# A minibinder against the acyl carrier protein of Lactobacillus johnsonii

A conserved serine, the attachment point for the phosphopantetheine arm of acyl carrier proteins, marks one end of the site on this *Lactobacillus johnsonii* target. Beyond it runs a helix with exposed hydrophobic side chains, bordered by acidic residues. All structures and binding outcomes described here were computed, not measured.

Target sequence: MTEEEIFNKIADMISERFSIDRDKITKDLNFQNDLDADSIDFVELVMDLEDTFGAEIPDDDAEKLQTVGEAVEYIKSHQN

Starting binder sequence: SSPEVEAFARVARKRPERMIEVYRFLKSKAGEAALSSIGLLKILVDYYQENGGKNFDRLVATSTRLFEKIVAKLTPEERAAALAALKRIAQ

In silico complex, binder last:
């Protein structure tokens, strides 16, 4: 998948789960600070990412993935 | 649904205050492959302790989904030990 395809999948997932306008979702969006998400939402989001992209995200890498852009780069570098 | 997942859901619903014991057992017994998923479970245990019964049905459902992922990463020996521990904690 290209970087753009990965971003679009993540952005669509966030838009649907949090009812946020698609145009407001950028690579700078912070999962915990910008989404008004509780801890249940965060755990669900991490699981959805793993299920969608088939990648397991180790705990120490998950702590580093604070923004959409960081998630895109992680997935791009770990696909196939 | 597996016996392990059913036993987990029973503890989560009947003894949510004892889910910290489930986390501690899994952390002490599971191999490295499951550690990331077990770390996510701690987040949900802390949520319950901080918020009580708020969002309880969501919490149980999310925790159970997460436990399915943990079980998938356990050896047969680890699964058997987890089932025994869950049955003890449910009592």
């Amino acid at each position: 998948m290209t970087e753009e395809e990965i971003f679009n999948k993540i952005a669509d997932m966030i838009s649907e789960r949090f009812s946020i306008d698609r145009d407001k979702i950028t690579k700078d969006l912070n999962f915990q600070n910008d989404l008004d998400a509780d801890s249940i939402d965060f755990v669900e989001l991490v699981m959805d990412l793993e299920d969608t992209f088939g990648a397991e995200i180790p705990d120490d890498d998950a702590e580093k993935l604070q923004t959409v852009g960081e998630a895109v780069e992680y997935i791009k570098s770990h696909q196939n | 649904s597996s016996p392990e997942v059913e036993a987990f859901a029973r503890v989560a619903r009947k003894r949510p205050e004892r889910m910290i014991e489930v986390y501690r057992f899994l952390k002490s017994k599971a191999g490295e492959a499951a550690l990331s998923s077990i770390g996510l479970l701690k987040i949900l245990v802390d949520y319950y302790q901080e918020n009580g019964g708020k969002n309880f049905d969501r919490l149980v459902a999310t925790s159970t989904r997460l436990f399915e992922k943990i079980v998938a990463k356990l050896t047969p020996e680890e699964r058997a030990a987890a089932l025994a521990a869950l049955k003890r904690i449910a009592q």

The 91-residue binder met the site with helices 3 and 4. Its L40, I43, L44, L59 and L66 covered a hydrophobic strip formed by target I40, F42, V43, V46 and M47, while its R58, R65, K69 and K73 paired with surrounding carboxylates. Each mutant carried one binder mutation and was compared with the parent sequence, meaning the best design up to that point.

## Helix 3 and the acidic border

The model indicated that L35→I left binding intact. Leucine had no steady contact with the target, and isoleucine only grazed target D59, so the change in branching had little to act on.

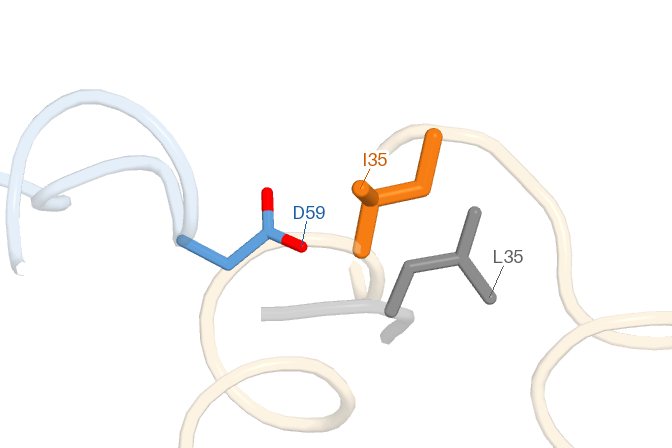
Binder L35→I near target D59, with the old side chain in gray, the new one in orange and target residues in blue. Dashes in these pictures mark polar contacts in a single prediction; the text follows the consensus of the predictions, so the two can differ.

The S37→K mutant was predicted to be a stronger binder than the parent sequence. Serine had made no lasting contact, whereas lysine formed a salt bridge with target E50 and a hydrogen bond to the backbone of target I57. The backbone of binder G39 also gained a hydrogen bond to target D59. A long, positive side chain probably reached partners that serine could not. This mutant became the parent sequence.

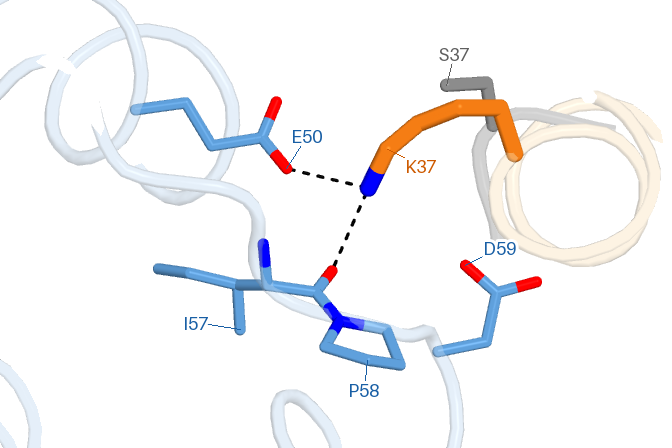
Binder S37→K with target E50, I57, P58 and D59.

With L35→I in place, now alongside K37, the target was engaged about as well as by the parent sequence in the prediction. Both side chains merely brushed target D59, and leucine stayed.

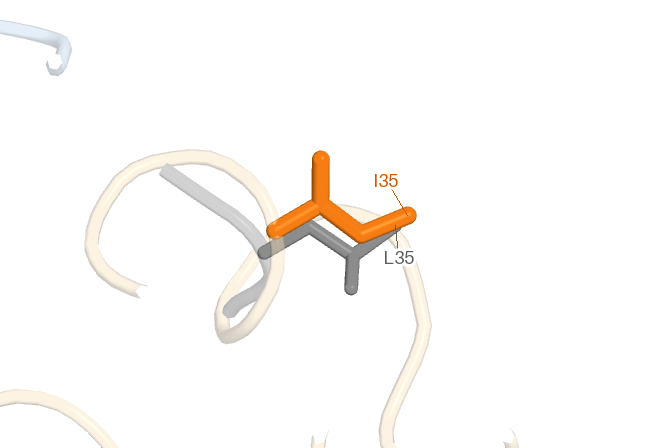
Binder L35→I, with no target residue close enough to be drawn.

## The hydrophobic strip and its margins

When the binder was modified by L44→M, its predicted affinity held steady. Methionine lay against target I40 and V43 just as leucine had, suggesting that either flexible hydrophobic side chain could cover this patch.

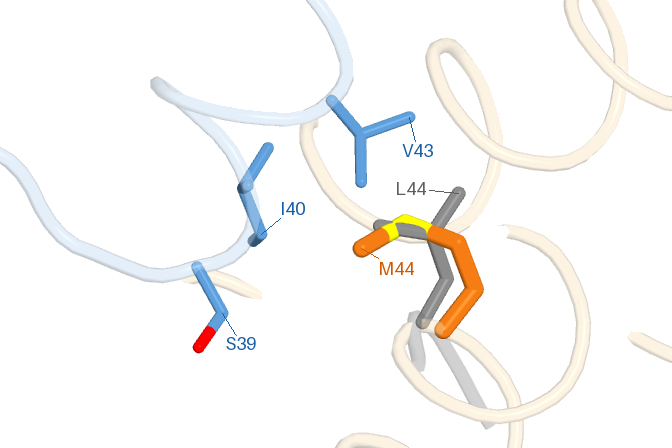
Binder L44→M with target S39, I40 and V43.

In the R58→S mutant, the modelled interaction was preserved. Arginine had formed salt bridges with target D38 and D41 and rested on target I40, while serine kept only a faint touch on I40. Those ion pairs apparently added little, perhaps because water competes well for charges at an interface edge.

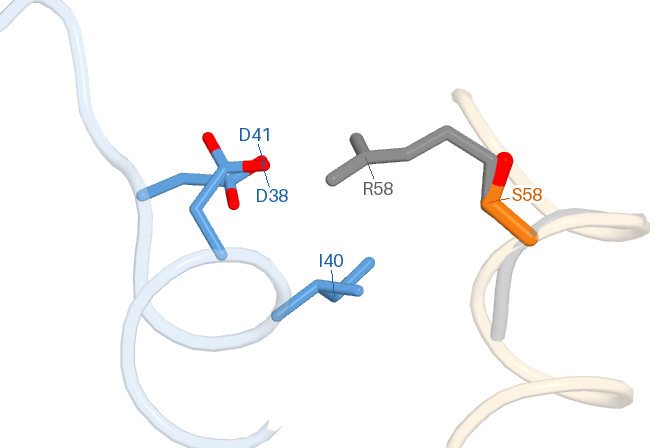
Binder R58→S with target D38, I40 and D41.

## Helix 3 along the target's E56–A62 stretch

According to the model, S36→R made no real difference to binding. Both residues leaned on target P58 and shared a backbone-to-backbone hydrogen bond with target D59, which needs no particular side chain. The added charge found no partner.

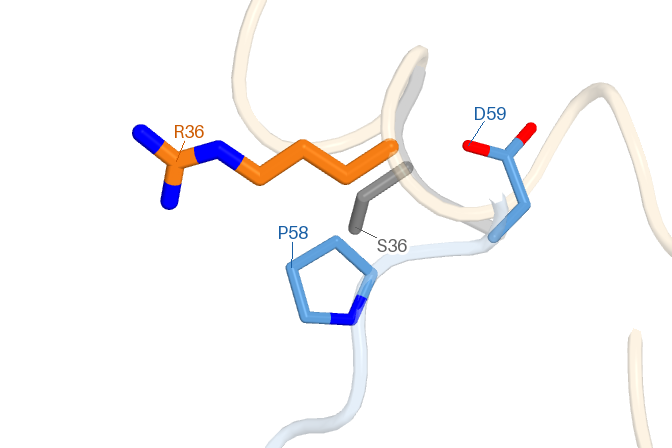
Binder S36→R with target P58 and D59.

The K37→R mutant came out as a weaker predicted binder than the parent sequence. Arginine kept the salt bridge with target E50 but lost the hydrogen bond to the backbone of target I57, and binder K69 lost its own pairing with E50. The broad guanidinium group may have fitted this spot less well than lysine's compact amine, despite the identical charge. Lysine was retained.

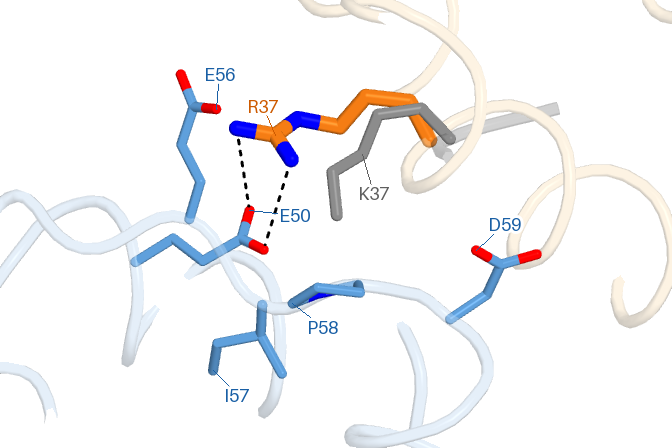
Binder K37→R with target E50, E56, I57, P58 and D59.

With L35→M in place, predicted binding matched that of the parent sequence. The marginal contact with target D59 disappeared, as did binder G39's hydrogen bond to that residue and binder L40's packing against target V43. These losses carried no evident cost.

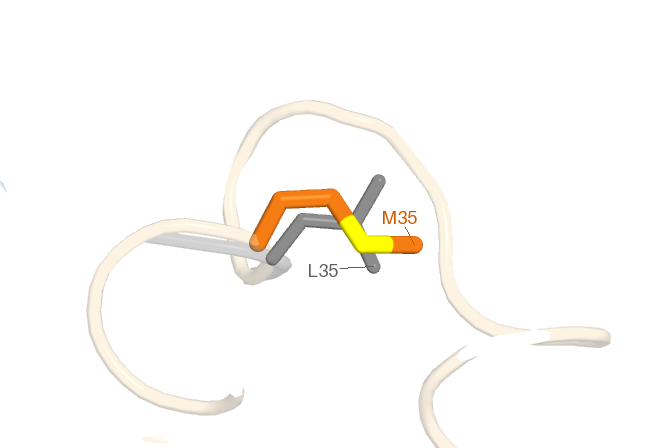
Binder L35→M, with no target residue close enough to be drawn.

The L40→Y mutation raised the binder's predicted affinity by a large margin. In the parent sequence, leucine had contacted target V43 and D59, with a backbone hydrogen bond to the latter. Tyrosine spread across target F42, V43, V46, P58, D59 and A62 and hydrogen-bonded to the backbone of target I57, P58 and D59, although binder G39 lost its bond to D59.

The ring probably filled a hollow that leucine had only partly occupied, with the hydroxyl able to meet polar backbone groups along its wall. The shares owed to ring and hydroxyl were not separated. This mutant, carrying S37→K/L40→Y, became the parent sequence.

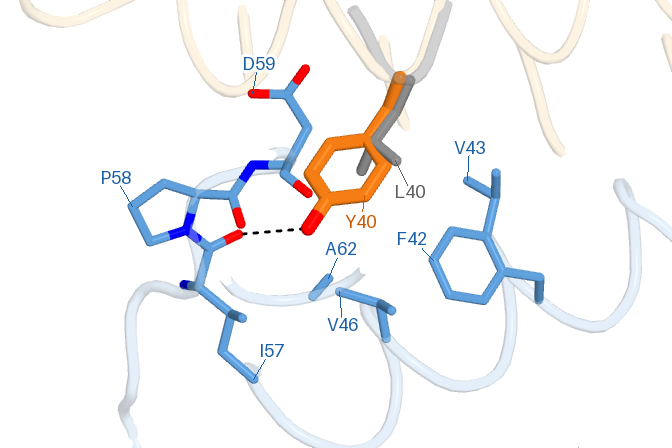
Binder L40→Y with target F42, V43, V46, I57, P58, D59 and A62.

In the S36→E mutant, the computed interaction was maintained. Glutamate still rested on target P58, and its backbone bonded to that of target D59. Binder K37 and Y40 lost their hydrogen bonds to the backbone of target I57 and D59, respectively. Meanwhile, K37 gained a salt bridge with target E56, binder G39 bonded to target D59, and binder I43 reached target S39. The network seemed able to rearrange without penalty, and position 36 had now tolerated either charge.

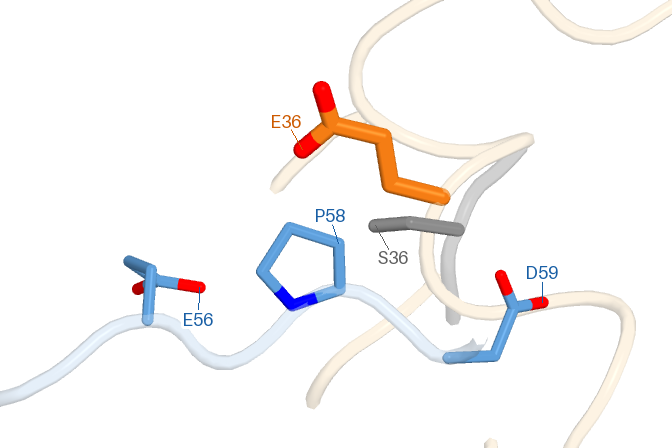
Binder S36→E with target E56, P58 and D59.

## Helix 4 and the outer salt bridges

The model showed K73→L leaving the strength of the interface unchanged. A salt bridge with target E56 gave way to a glancing contact, implying that this peripheral ion pair contributed little.

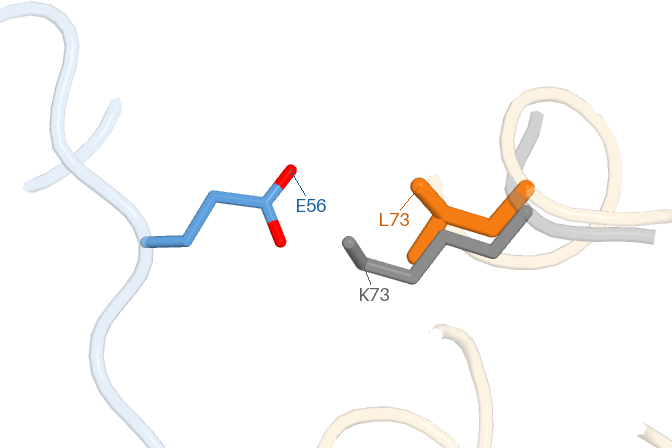
Binder K73→L with target E56.

The K73→P mutant was predicted to be neither stronger nor weaker than the parent sequence. Proline lost steady contact with the target altogether. Binder K37 and Y40 gave up hydrogen bonds to the backbone of target I57 and D59, while the backbones of binder S36 and G39 gained bonds to D59. Even a residue that often disrupts helices was tolerated here.

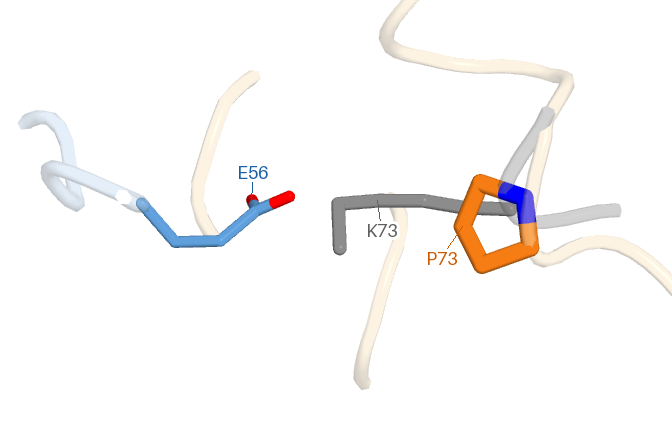
Binder K73→P with target E56.

With R58→Q in place, the modelled binder engaged the target as well as the parent sequence did. Glutamine stayed against target I40 and replaced the salt bridges to target D38 and D41 with a hydrogen bond to D41. Binder Y40 and I43 also slipped off target F42. As with serine, the positive charge appeared dispensable.

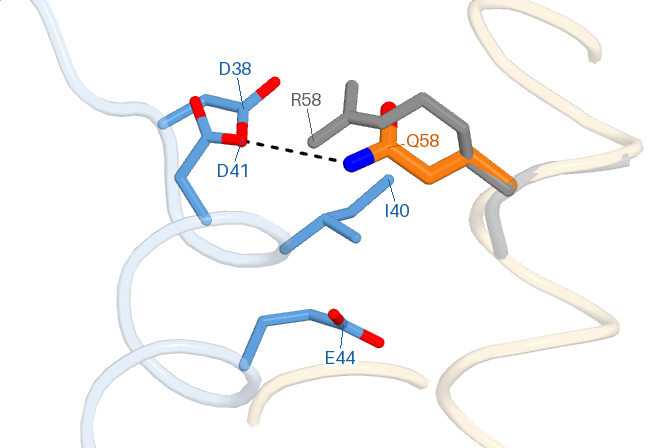
Binder R58→Q with target D38, I40, D41 and E44.

After the K73→R mutation, expected affinity stayed level. Arginine kept the salt bridge with target E56 and added packing against it. Neither removing nor enlarging that contact had mattered, so lysine remained.

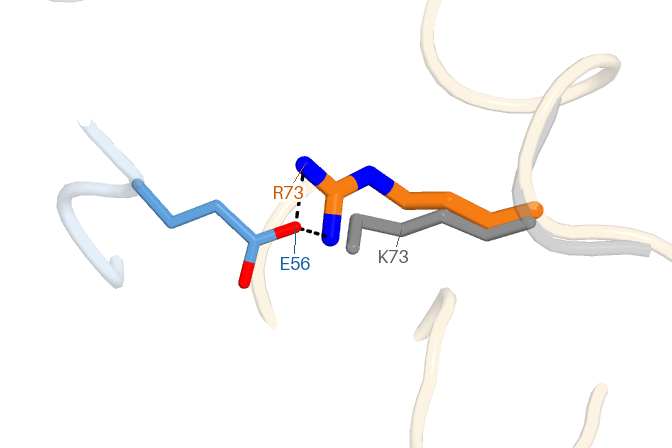
Binder K73→R with target E56.

## Helix 4 over target I40 and M47

In the L59→D mutant, the predicted interaction was weakened. Leucine had packed against target I40, which aspartate scarcely reached. Binder Y40 and I43 lost contact with target F42, and binder T62 with target V43, although binder Y47 gained a hydrogen bond to target D38. Since F42 contact had also lapsed harmlessly with R58→Q, the likelier cause was replacing hydrophobic cover with a negative charge near an acidic surface.

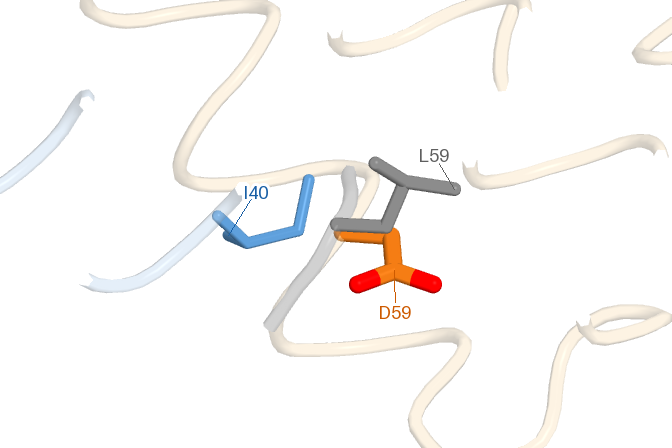
Binder L59→D with target I40.

The model indicated that R65→H weakened the interface. Histidine kept the packing on target M47 and formed a hydrogen bond with target E44, but the salt bridges to target D48 and D51 were gone. Shorter and mostly uncharged, it probably could not replace them, even though it removed a positive charge from beside target R17.

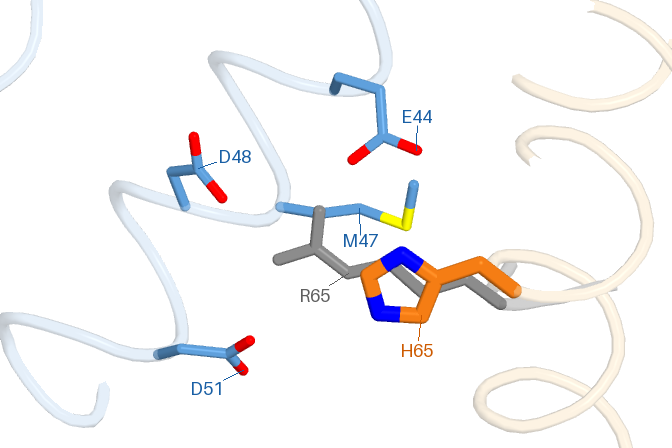
Binder R65→H with target E44, M47, D48 and D51.

The L66→Y mutant was predicted to bind far more weakly than the parent sequence. Both side chains packed on target M47. The hydrogen bonds around target I57 and D59 shifted as they had with the tolerated K73→P, and binder R58 came close to the like charge of target R17. These contacts did not readily explain so large a drop; the bulkier, more polar tyrosine may have disturbed how the helix sat. Leucine was kept.

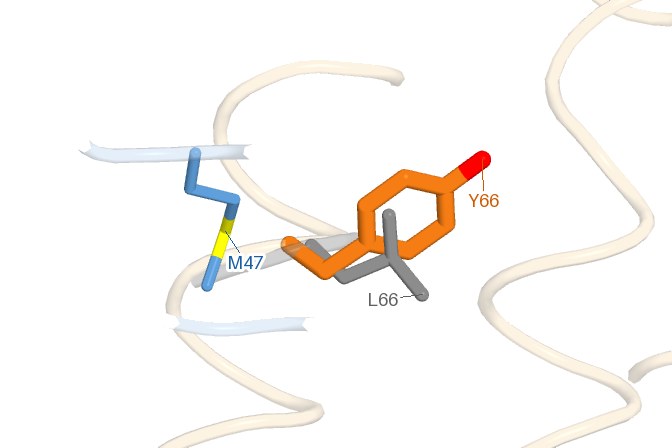
Binder L66→Y with target M47.

## The complex as a whole

The best design was the S37→K/L40→Y mutant. It was predicted to bind far better than the starting design, and its interface was modelled with confidence.

Final binder sequence: SSPEVEAFARVARKRPERMIEVYRFLKSKAGEAALSKIGYLKILVDYYQENGGKNFDRLVATSTRLFEKIVAKLTPEERAAALAALKRIAQ

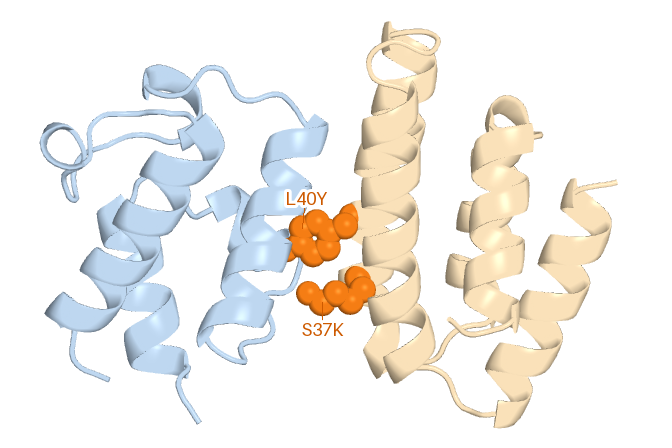
The final complex, with the target in pale blue, the binder in pale orange and the side chains that differ from the start as orange spheres.

## What this target wants

The predictions favored tyrosine at binder position 40, where it packed between target F42, V43, V46, P58 and A62 and bonded to the target's I57–D59 backbone. They favored leucine at binder position 59 over target I40, and at 66 over target M47. Binder position 44 accepted leucine or methionine. Binder I43, Y47, T62 and K69 also lined the interface but were never varied.

Positive charge was favored at specific places: lysine at binder position 37, facing target E50, and arginine at 65, facing target D48 and D51. The salt bridges from binder positions 58 and 73 appeared optional, and positions 35 and 36 tolerated every substitution tried.

On these predictions, the binder changes to avoid were arginine at 37, aspartate at 59, histidine at 65 and, above all, tyrosine at 66.